# Mutations in a minibinder against a Phnomibacter CHRD domain-containing protein

The target is a CHRD domain-containing protein from Phnomibacter, possibly a single domain of it.

Target sequence: MLRWRKYLSVALLGVLLVPSWNCKKAIENAQEDFVVSLITNNLWVITLYSENGTDQTALFNGYDFKFNKDLTVYGRIAGQPDAAGTWKGDAAAMTITSAFPNGPAPLSKLTGVWNITRTTLTSVKSTRTENGVVYNLDLQKK

Starting binder: SNEEIMEALEEELKEAVKKLLMKRLEIDDAIELMEENEGDEELVEILEDELEEYVKELEEIQAYIKEIQAEMEAVANQ

Predicted starting complex, target first:
Amino acid sequence: MLRWRKYLSVALLGVLLVPSWNCKKAIENAQEDFVVSLITNNLWVITLYSENGTDQTALFNGYDFKFNKDLTVYGRIAGQPDAAGTWKGDAAAMTITSAFPNGPAPLSKLTGVWNITRTTLTSVKSTRTENGVVYNLDLQKK
Amino acid sequence: SNEEIMEALEEELKEAVKKLLMKRLEIDDAIELMEENEGDEELVEILEDELEEYVKELEEIQAYIKEIQAEMEAVANQ
Repeated sequence: MLRWRKYLSVALLGVLLVPSWNCKKAIENAQEDFVVSLITNNLWVITLYSENGTDQTALFNGYDFKFNKDLTVYGRIAGQPDAAGTWKGDAAAMTITSAFPNGPAPLSKLTGVWNITRTTLTSVKSTRTENGVVYNLDLQKK
Repeated sequence: SNEEIMEALEEELKEAVKKLLMKRLEIDDAIELMEENEGDEELVEILEDELEEYVKELEEIQAYIKEIQAEMEAVANQ
């Protein structure tokens, strides 16, 4: 029996908070502030990038990512200028939308709407489906 | 005033929700470490002990949040 599986139901208990109309906005604001702070107070590295299960993570070797509260994001790699992009989180939809319209070739692959599937203190797992292609993107705190 | 009471309760609620979210992430970290290290019985036992403490703390925070919500509802219905 996998010993960690019994704790998954406990982690889900937190989502069973049923707010009244007065509490809903305050809870949503606290969730947004927490998520924004978690993302922007850290540097992130890509630990998985795949297209239809084909692992292309190596394209991003050497990159880290700095998300800023002004909704900019910088992809950074030694020996090159920082590549500017934009990001926007939506805690209610559990998405992060990013764009690197003028970035180097691998960074343009990160443009789109990413559905967050799991978050820990140190990691984010996400997916995107576009034109029948399933993408996976995992980030980890540097 | 009821307005001042409601503002204080809202601030208290925000702080409690942030504590809840932090504790949930700590639990998720420990679960991920257990999953990644299933063969390390000593580490798994340590993480289980930590998880049991985290679960107790999570339940205490959830109960506190429910108390704040009930108090906010009572003030709003006056």

All structures and outcomes here are computed predictions, not experimental measurements.

## R24Q/Q69M

In the R24Q/Q69M mutant, interaction with the target is predicted to be favoured over that of the starting binder. Binder R24 hydrogen-bonds to the backbone of target A11, whereas Q24 bonds to that of target Y7 and touches target S9 and L12. Binder M69 keeps the glutamine's contact with target C23 and adds target P19, while binder I65 reaches target L16. Added nonpolar contact may explain the gain, though neither mutation is isolated. This mutant becomes the incumbent.

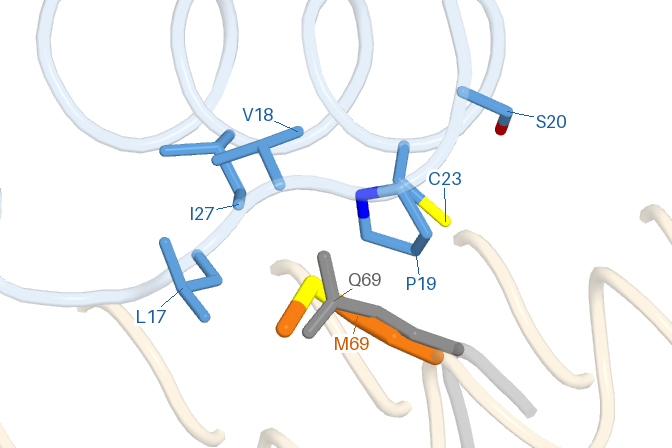
Q69M, with the old side chain gray, the new one orange, and target residues including P19 and C23 blue. Dashes in these pictures mark polar contacts in a single prediction; the discussion ignores those that don't recur across predictions.

## L21I/L51W

Once L21I/L51W is made, the binder is expected to grip the target far more loosely than the incumbent does. Binder L21 lies against target Q31 and F34, and binder L51 against target W4. The mutant cannot be placed reliably, so poor fit of the β-branched isoleucine or bulky tryptophan is only a conjecture.

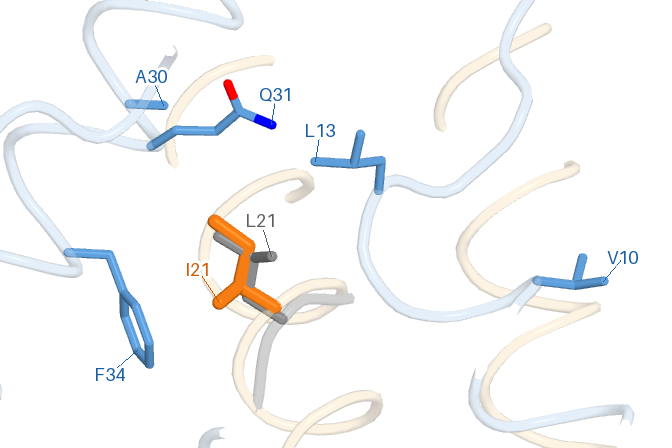
L21I with target A30, Q31 and F34.

## L13F/Q62R

The predicted annotation for L13F/Q62R is strongly affinity-reducing. In the incumbent, binder L13 meets target C23 and I27, and binder Q62 touches target L16. Both replacements are larger and might crowd these nonpolar sites, but no dependable complex emerges to show it.

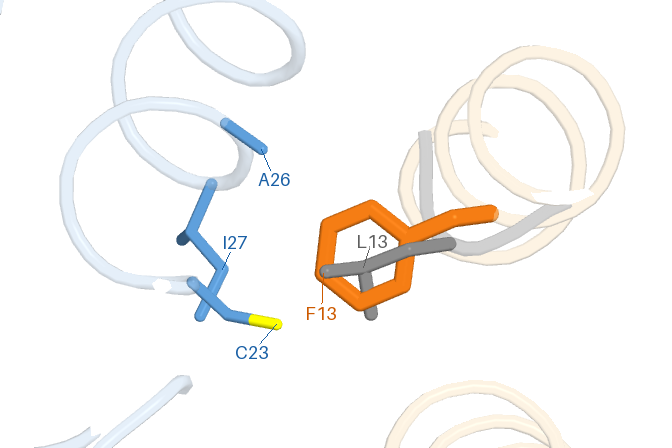
L13F with target C23, A26 and I27.

## L25Y/I31L

Modelled binding under L25Y/I31L is severely impaired. Binder L25 sits between target F34 and the target's T119–L121 segment, while binder I31 rests on target W4 and L8. The mutant's position is uncertain. Tyrosine adds bulk and leucine shifts a branch point, either of which could disturb the packing.

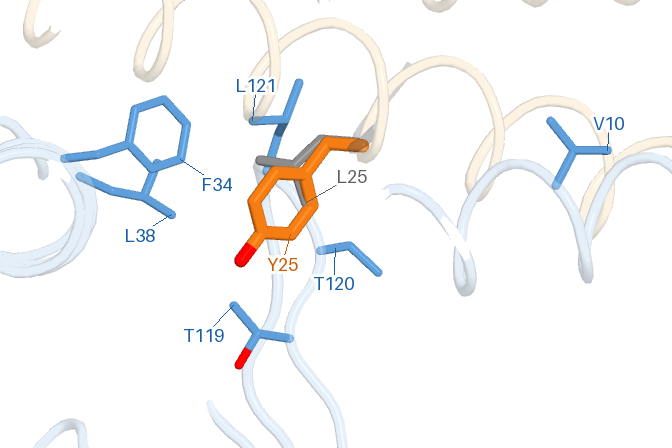
L25Y with target F34, L38 and T119–L121.

## E35F/M69Y

With E35F/M69Y, interaction with the target is predicted to be disfavoured. At binder position 35, a salt bridge to target R5 gives way to packing against target M1 and R5. Binder Y69 retains target P19 and C23 and adds a hydrogen bond to the backbone of target V15. Contacts with target L12, L16 and I27 disappear elsewhere, and the losses apparently outweigh the gains.

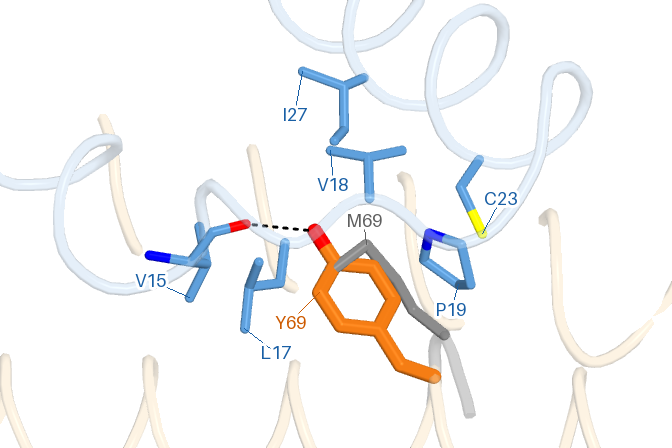
M69Y with target V15, P19 and C23.

## I31W/Q62S

After I31W/Q62S, the binder's expected grip is much looser than the incumbent's. Binder I31 contacts target W4 and L8, and binder Q62 contacts target L16. Tryptophan may be too large for the first site, or serine too short for the second, but the mutant has no trustworthy binding geometry.

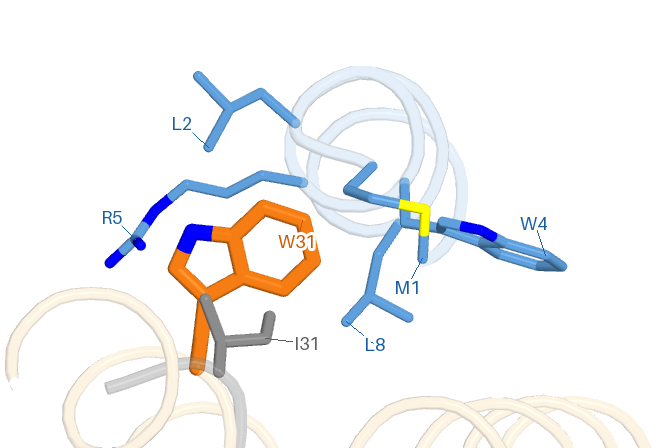
I31W with target W4, R5 and L8.

## V17A/L25F

V17A/L25F is computed to be affinity-reducing. Binder V17 touches target A30, whereas A17 touches target I27 and forms a backbone hydrogen bond with target Q31. Binder F25 keeps all the leucine's partners and adds target V35 and L38. These richer contacts do not explain the decline.

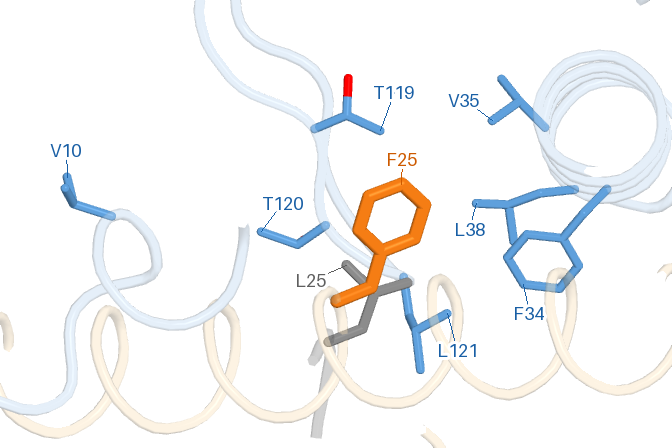
L25F with target F34, V35, L38 and T119–L121.

## L21D/E35A

Predicted binding under L21D/E35A is greatly impaired. Aspartate puts a charge where binder L21 meets target Q31 and F34, and alanine cannot form the salt bridge between binder E35 and target R5. Burying a charge and losing an ion pair are both plausible costs, although the mutant's contacts remain unresolved.

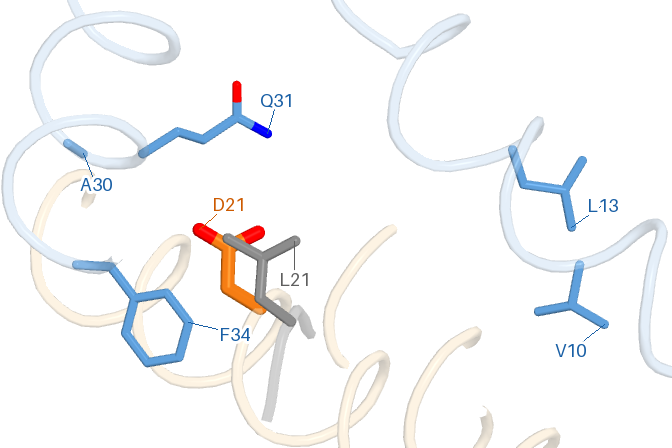
L21D with target A30, Q31 and F34.

## D28M/E32D

In the D28M/E32D mutant, modelled interaction with the target is favoured. Binder M28 loses the aspartate's hydrogen bond to the backbone of target S9, but spans target L8, R118 and T120. Binder E32 only grazes target R118, whereas the shorter D32 forms a salt bridge with it. Together they may secure the target's R118 strand alongside its N-terminal helix. Both mutations join the incumbent.

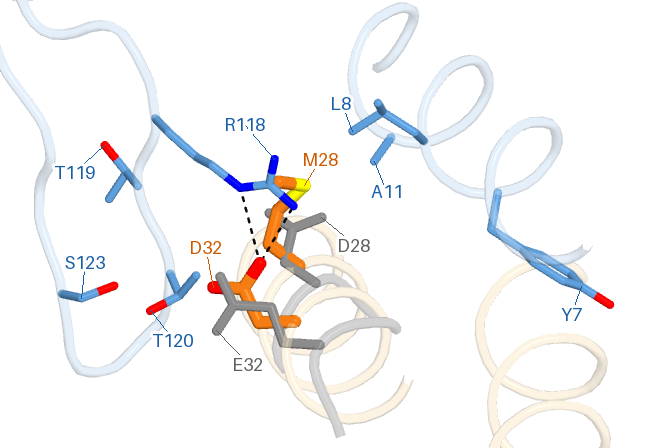
D28M/E32D with target L8, R118 and T120.

## Q24L/E73R

Once Q24L/E73R is made, the binder is predicted to hold the target far more loosely than the incumbent does. Binder Q24 now hydrogen-bonds to the backbone of target A11, and binder E73 to target S20. Leucine's side chain cannot hydrogen-bond, and arginine replaces an acceptor with a donor. Loss of these bonds is an inference, since the mutant adopts no reliable placement.

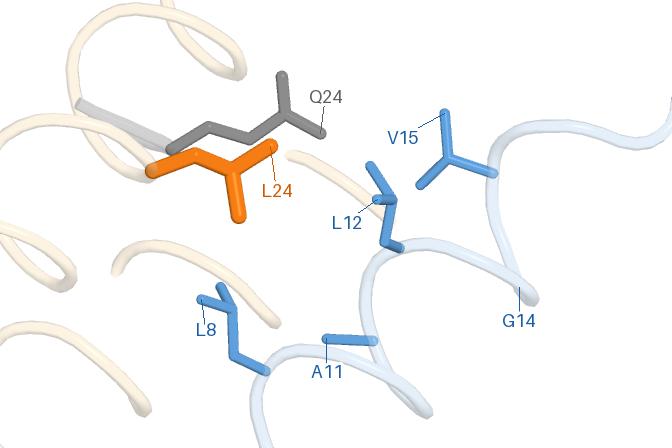
Q24L with target A11, L12 and V15.

## M22A/M28W

The computed annotation for M22A/M28W is strongly affinity-reducing. Binder A22 keeps the methionine's contact with target F34 but not with target L121. Binder W28 adds target A11 and L12 to that position's partners, while binder K18 and L58 lose target A30 and V10, respectively. Trimming one side chain may leave a gap, or enlarging the other may displace the helices.

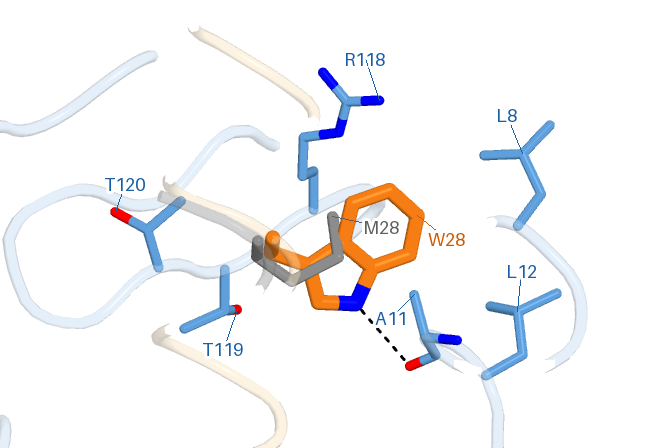
M28W with target L8, A11, L12, R118 and T120.

## E35L/L58N

Binding under E35L/L58N is predicted to be impaired. Binder E35 lies against target W4 and pairs with target R118, whereas L35 merely brushes that arginine. Binder N58 scarcely reaches target V10, the leucine's packing partner. Each site loses a chemically matched contact, so either could be responsible.

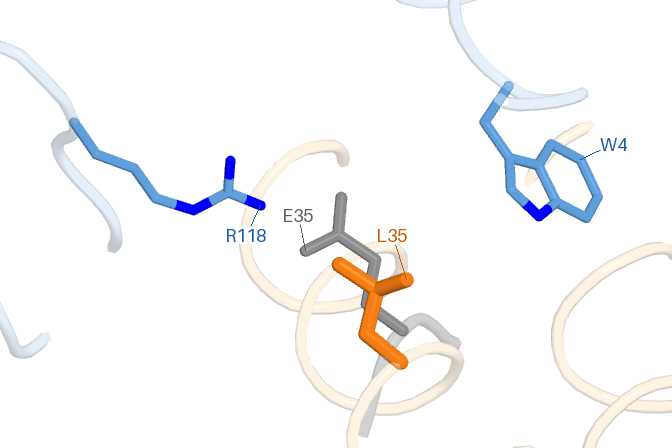
E35L with target W4 and R118.

## M22Y/I46K

With M22Y/I46K, interaction with the target is expected to be favoured. Binder Y22 touches target F34 and L121, as methionine does, and its ring may cover them better. Binder position 46 has no persistent target contact before or after, and binder K14 loses target A26, so the contacts leave the gain largely unexplained. Both mutations are carried forward.

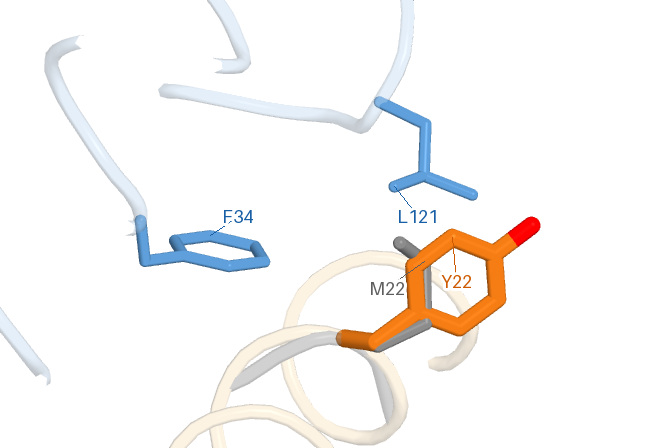
M22Y with target F34 and L121.

## Q24L/E73T

After Q24L/E73T, the modelled grip is much looser than the incumbent's. Binder L24 touches target L12 but lacks the hydrogen bond to the backbone of target A11. Binder T73 loses the bond to target S20 and finds no stable replacement. This again suggests that at least one of these polar contacts matters, without showing which.

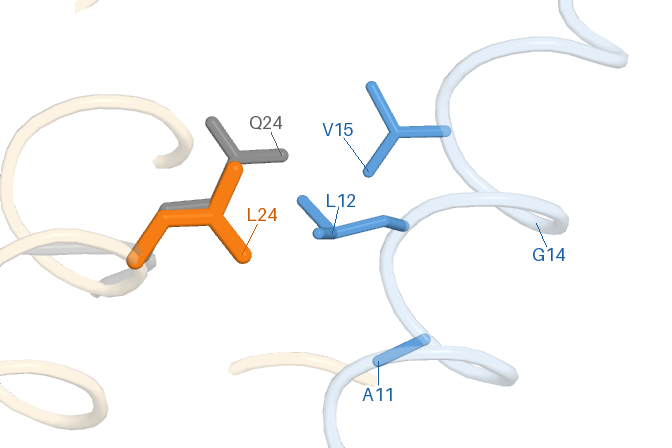
Q24L with target A11, L12, G14 and V15.

## E35M/M69F

E35M/M69F is predicted to be strongly affinity-reducing. Binder M35 retains target W4 but forfeits the salt bridge to target R118. Binder F69 adds target L16 and I27, while binder L13 loses that same isoleucine and binder E73 loses its bond to target S20. The ring may displace its neighbours, though the missing charge is an equally plausible cause.

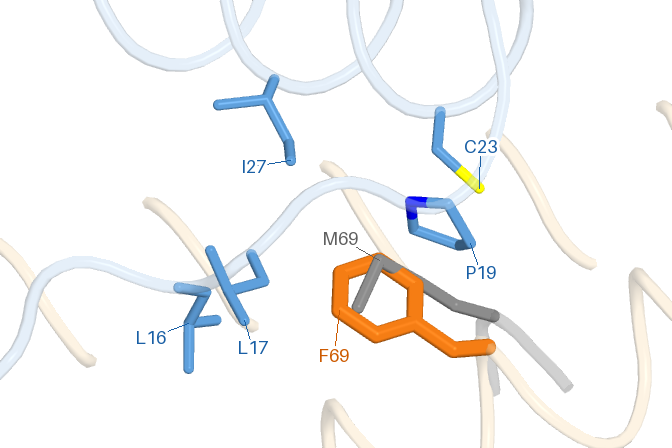
M69F with target L16, P19, C23 and I27.

## E36Q/V44I

Computed binding under E36Q/V44I is improved. Binder I44 rests against target R3, as valine does, and binder position 36 makes no lasting contact in either form. Elsewhere, binder K14 regains target A26 and binder L58 reaches target G14, while binder M69 loses target P19. A small adjustment in fit is possible, but the contacts give no clear cause. This mutant becomes the incumbent.

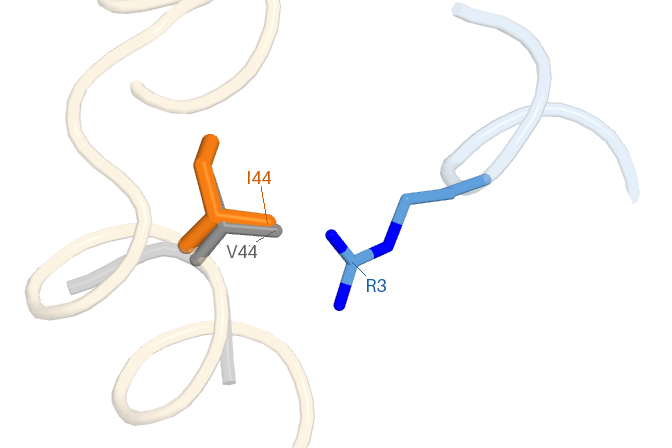
V44I with target R3.

## D32N/E73R

In the D32N/E73R mutant, predicted interaction with the target is heavily disfavoured. Neutral binder N32 loses the salt bridge to target R118, and binder R73 loses the glutamate's hydrogen bonds to target S20 and N22. A new salt bridge between binder K14 and target D33 apparently cannot compensate.

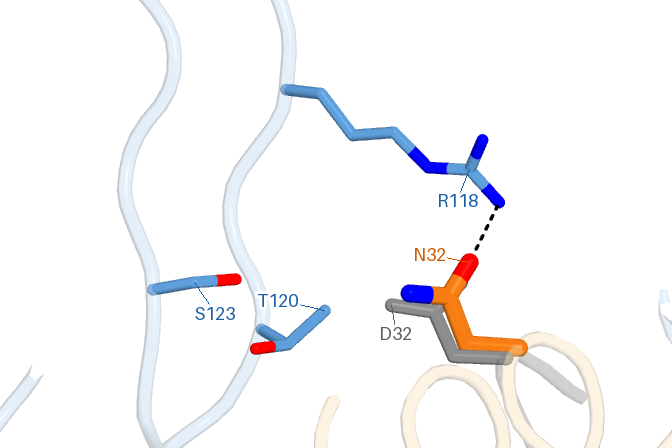
D32N with target R118, T120 and S123.

## L25M/M28Q

Once L25M/M28Q is made, the binder is expected to grip far more loosely than the incumbent does. Binder M25 keeps the leucine's partners, but binder Q28 leaves target L8 and only skims target R118 and T120. Binder Q24 also loses its bond to target A11. The contacts point toward the polar substitution at position 28, although its effect is not isolated.

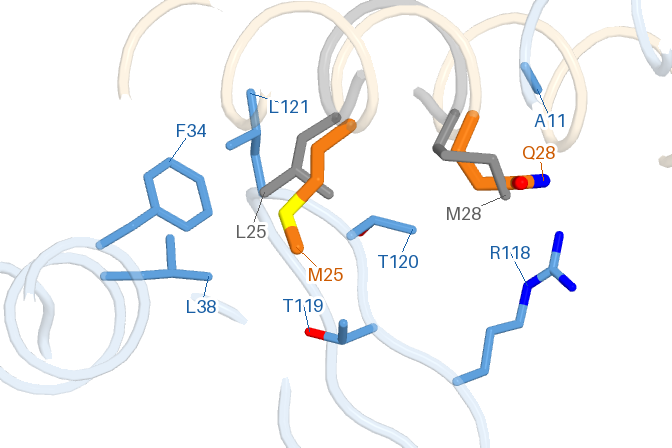
L25M/M28Q with target F34 and R118–L121.

## E10D/L51F

The predicted annotation for E10D/L51F is affinity-reducing. Shortening binder E10 nearly removes its contact with target A26, while binder F51 meets target Y7 as leucine does. Binder L20, Q24 and M34 lose target L17, V15 and R3, respectively, which suggests a wider shift in fit.

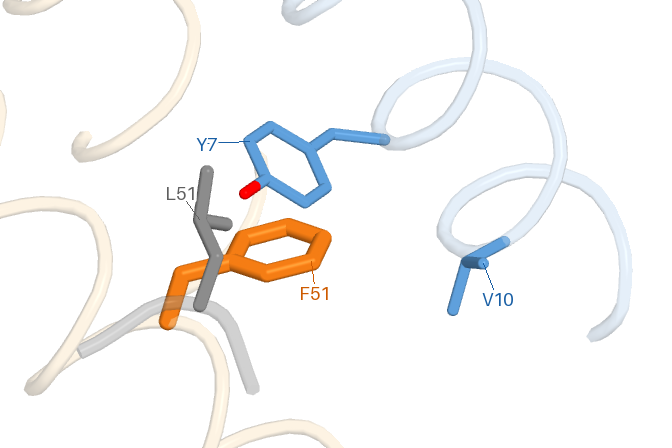
L51F with target Y7 and V10.

## M22Y/R24Q/D28M/E32D/E36Q/V44I/I46K/Q69M

The best design is the incumbent established by E36Q/V44I, which also carries R24Q/Q69M, D28M/E32D and M22Y/I46K. Its interface is confidently modelled, and it is predicted to bind far better than the starting binder.

Final binder: SNEEIMEALEEELKEAVKKLLYKQLEIMDAIDLMEQNEGDEELIEKLEDELEEYVKELEEIQAYIKEIMAEMEAVANQ

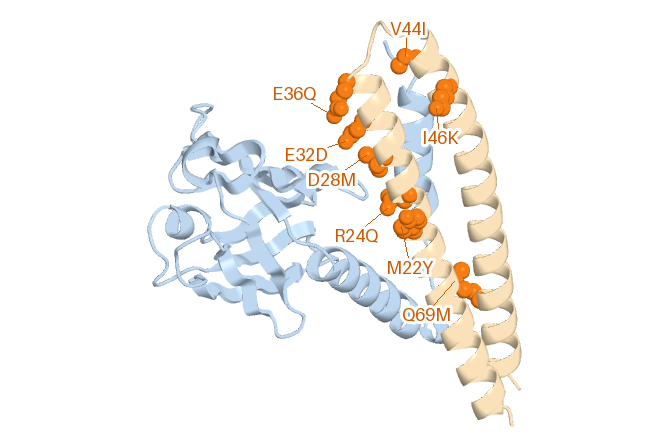
The final complex, with the target pale blue, the binder pale orange and the mutated side chains as orange spheres.

The predictions favour a nonpolar core along the binder's first helix. Binder L21, Y22 and L25 gather around target F34, with the latter two also covering target L121. Binder M28 links target L8 to target R118 and T120, and its flexible, nonpolar side chain seems to suit that site. Aliphatic residues extend the surface: binder L13 and M69 meet target C23, binder I31 and L51 meet target Y7, and binder L58 meets target V10.

Around this core, the predictions favour specific polar partners. These are acidic binder D32 and E35 for target R118, the amide of binder Q24 for the backbone of target A11, and binder E73 for target S20 and N22.

Because the mutations come in pairs, preferences at single positions remain inferences. With that caveat, the predictions argue against removing those polar groups, replacing binder L21 or L25, or placing aromatic rings at binder positions 13, 28, 31, 51 and 69, even where a ring adds contacts of its own.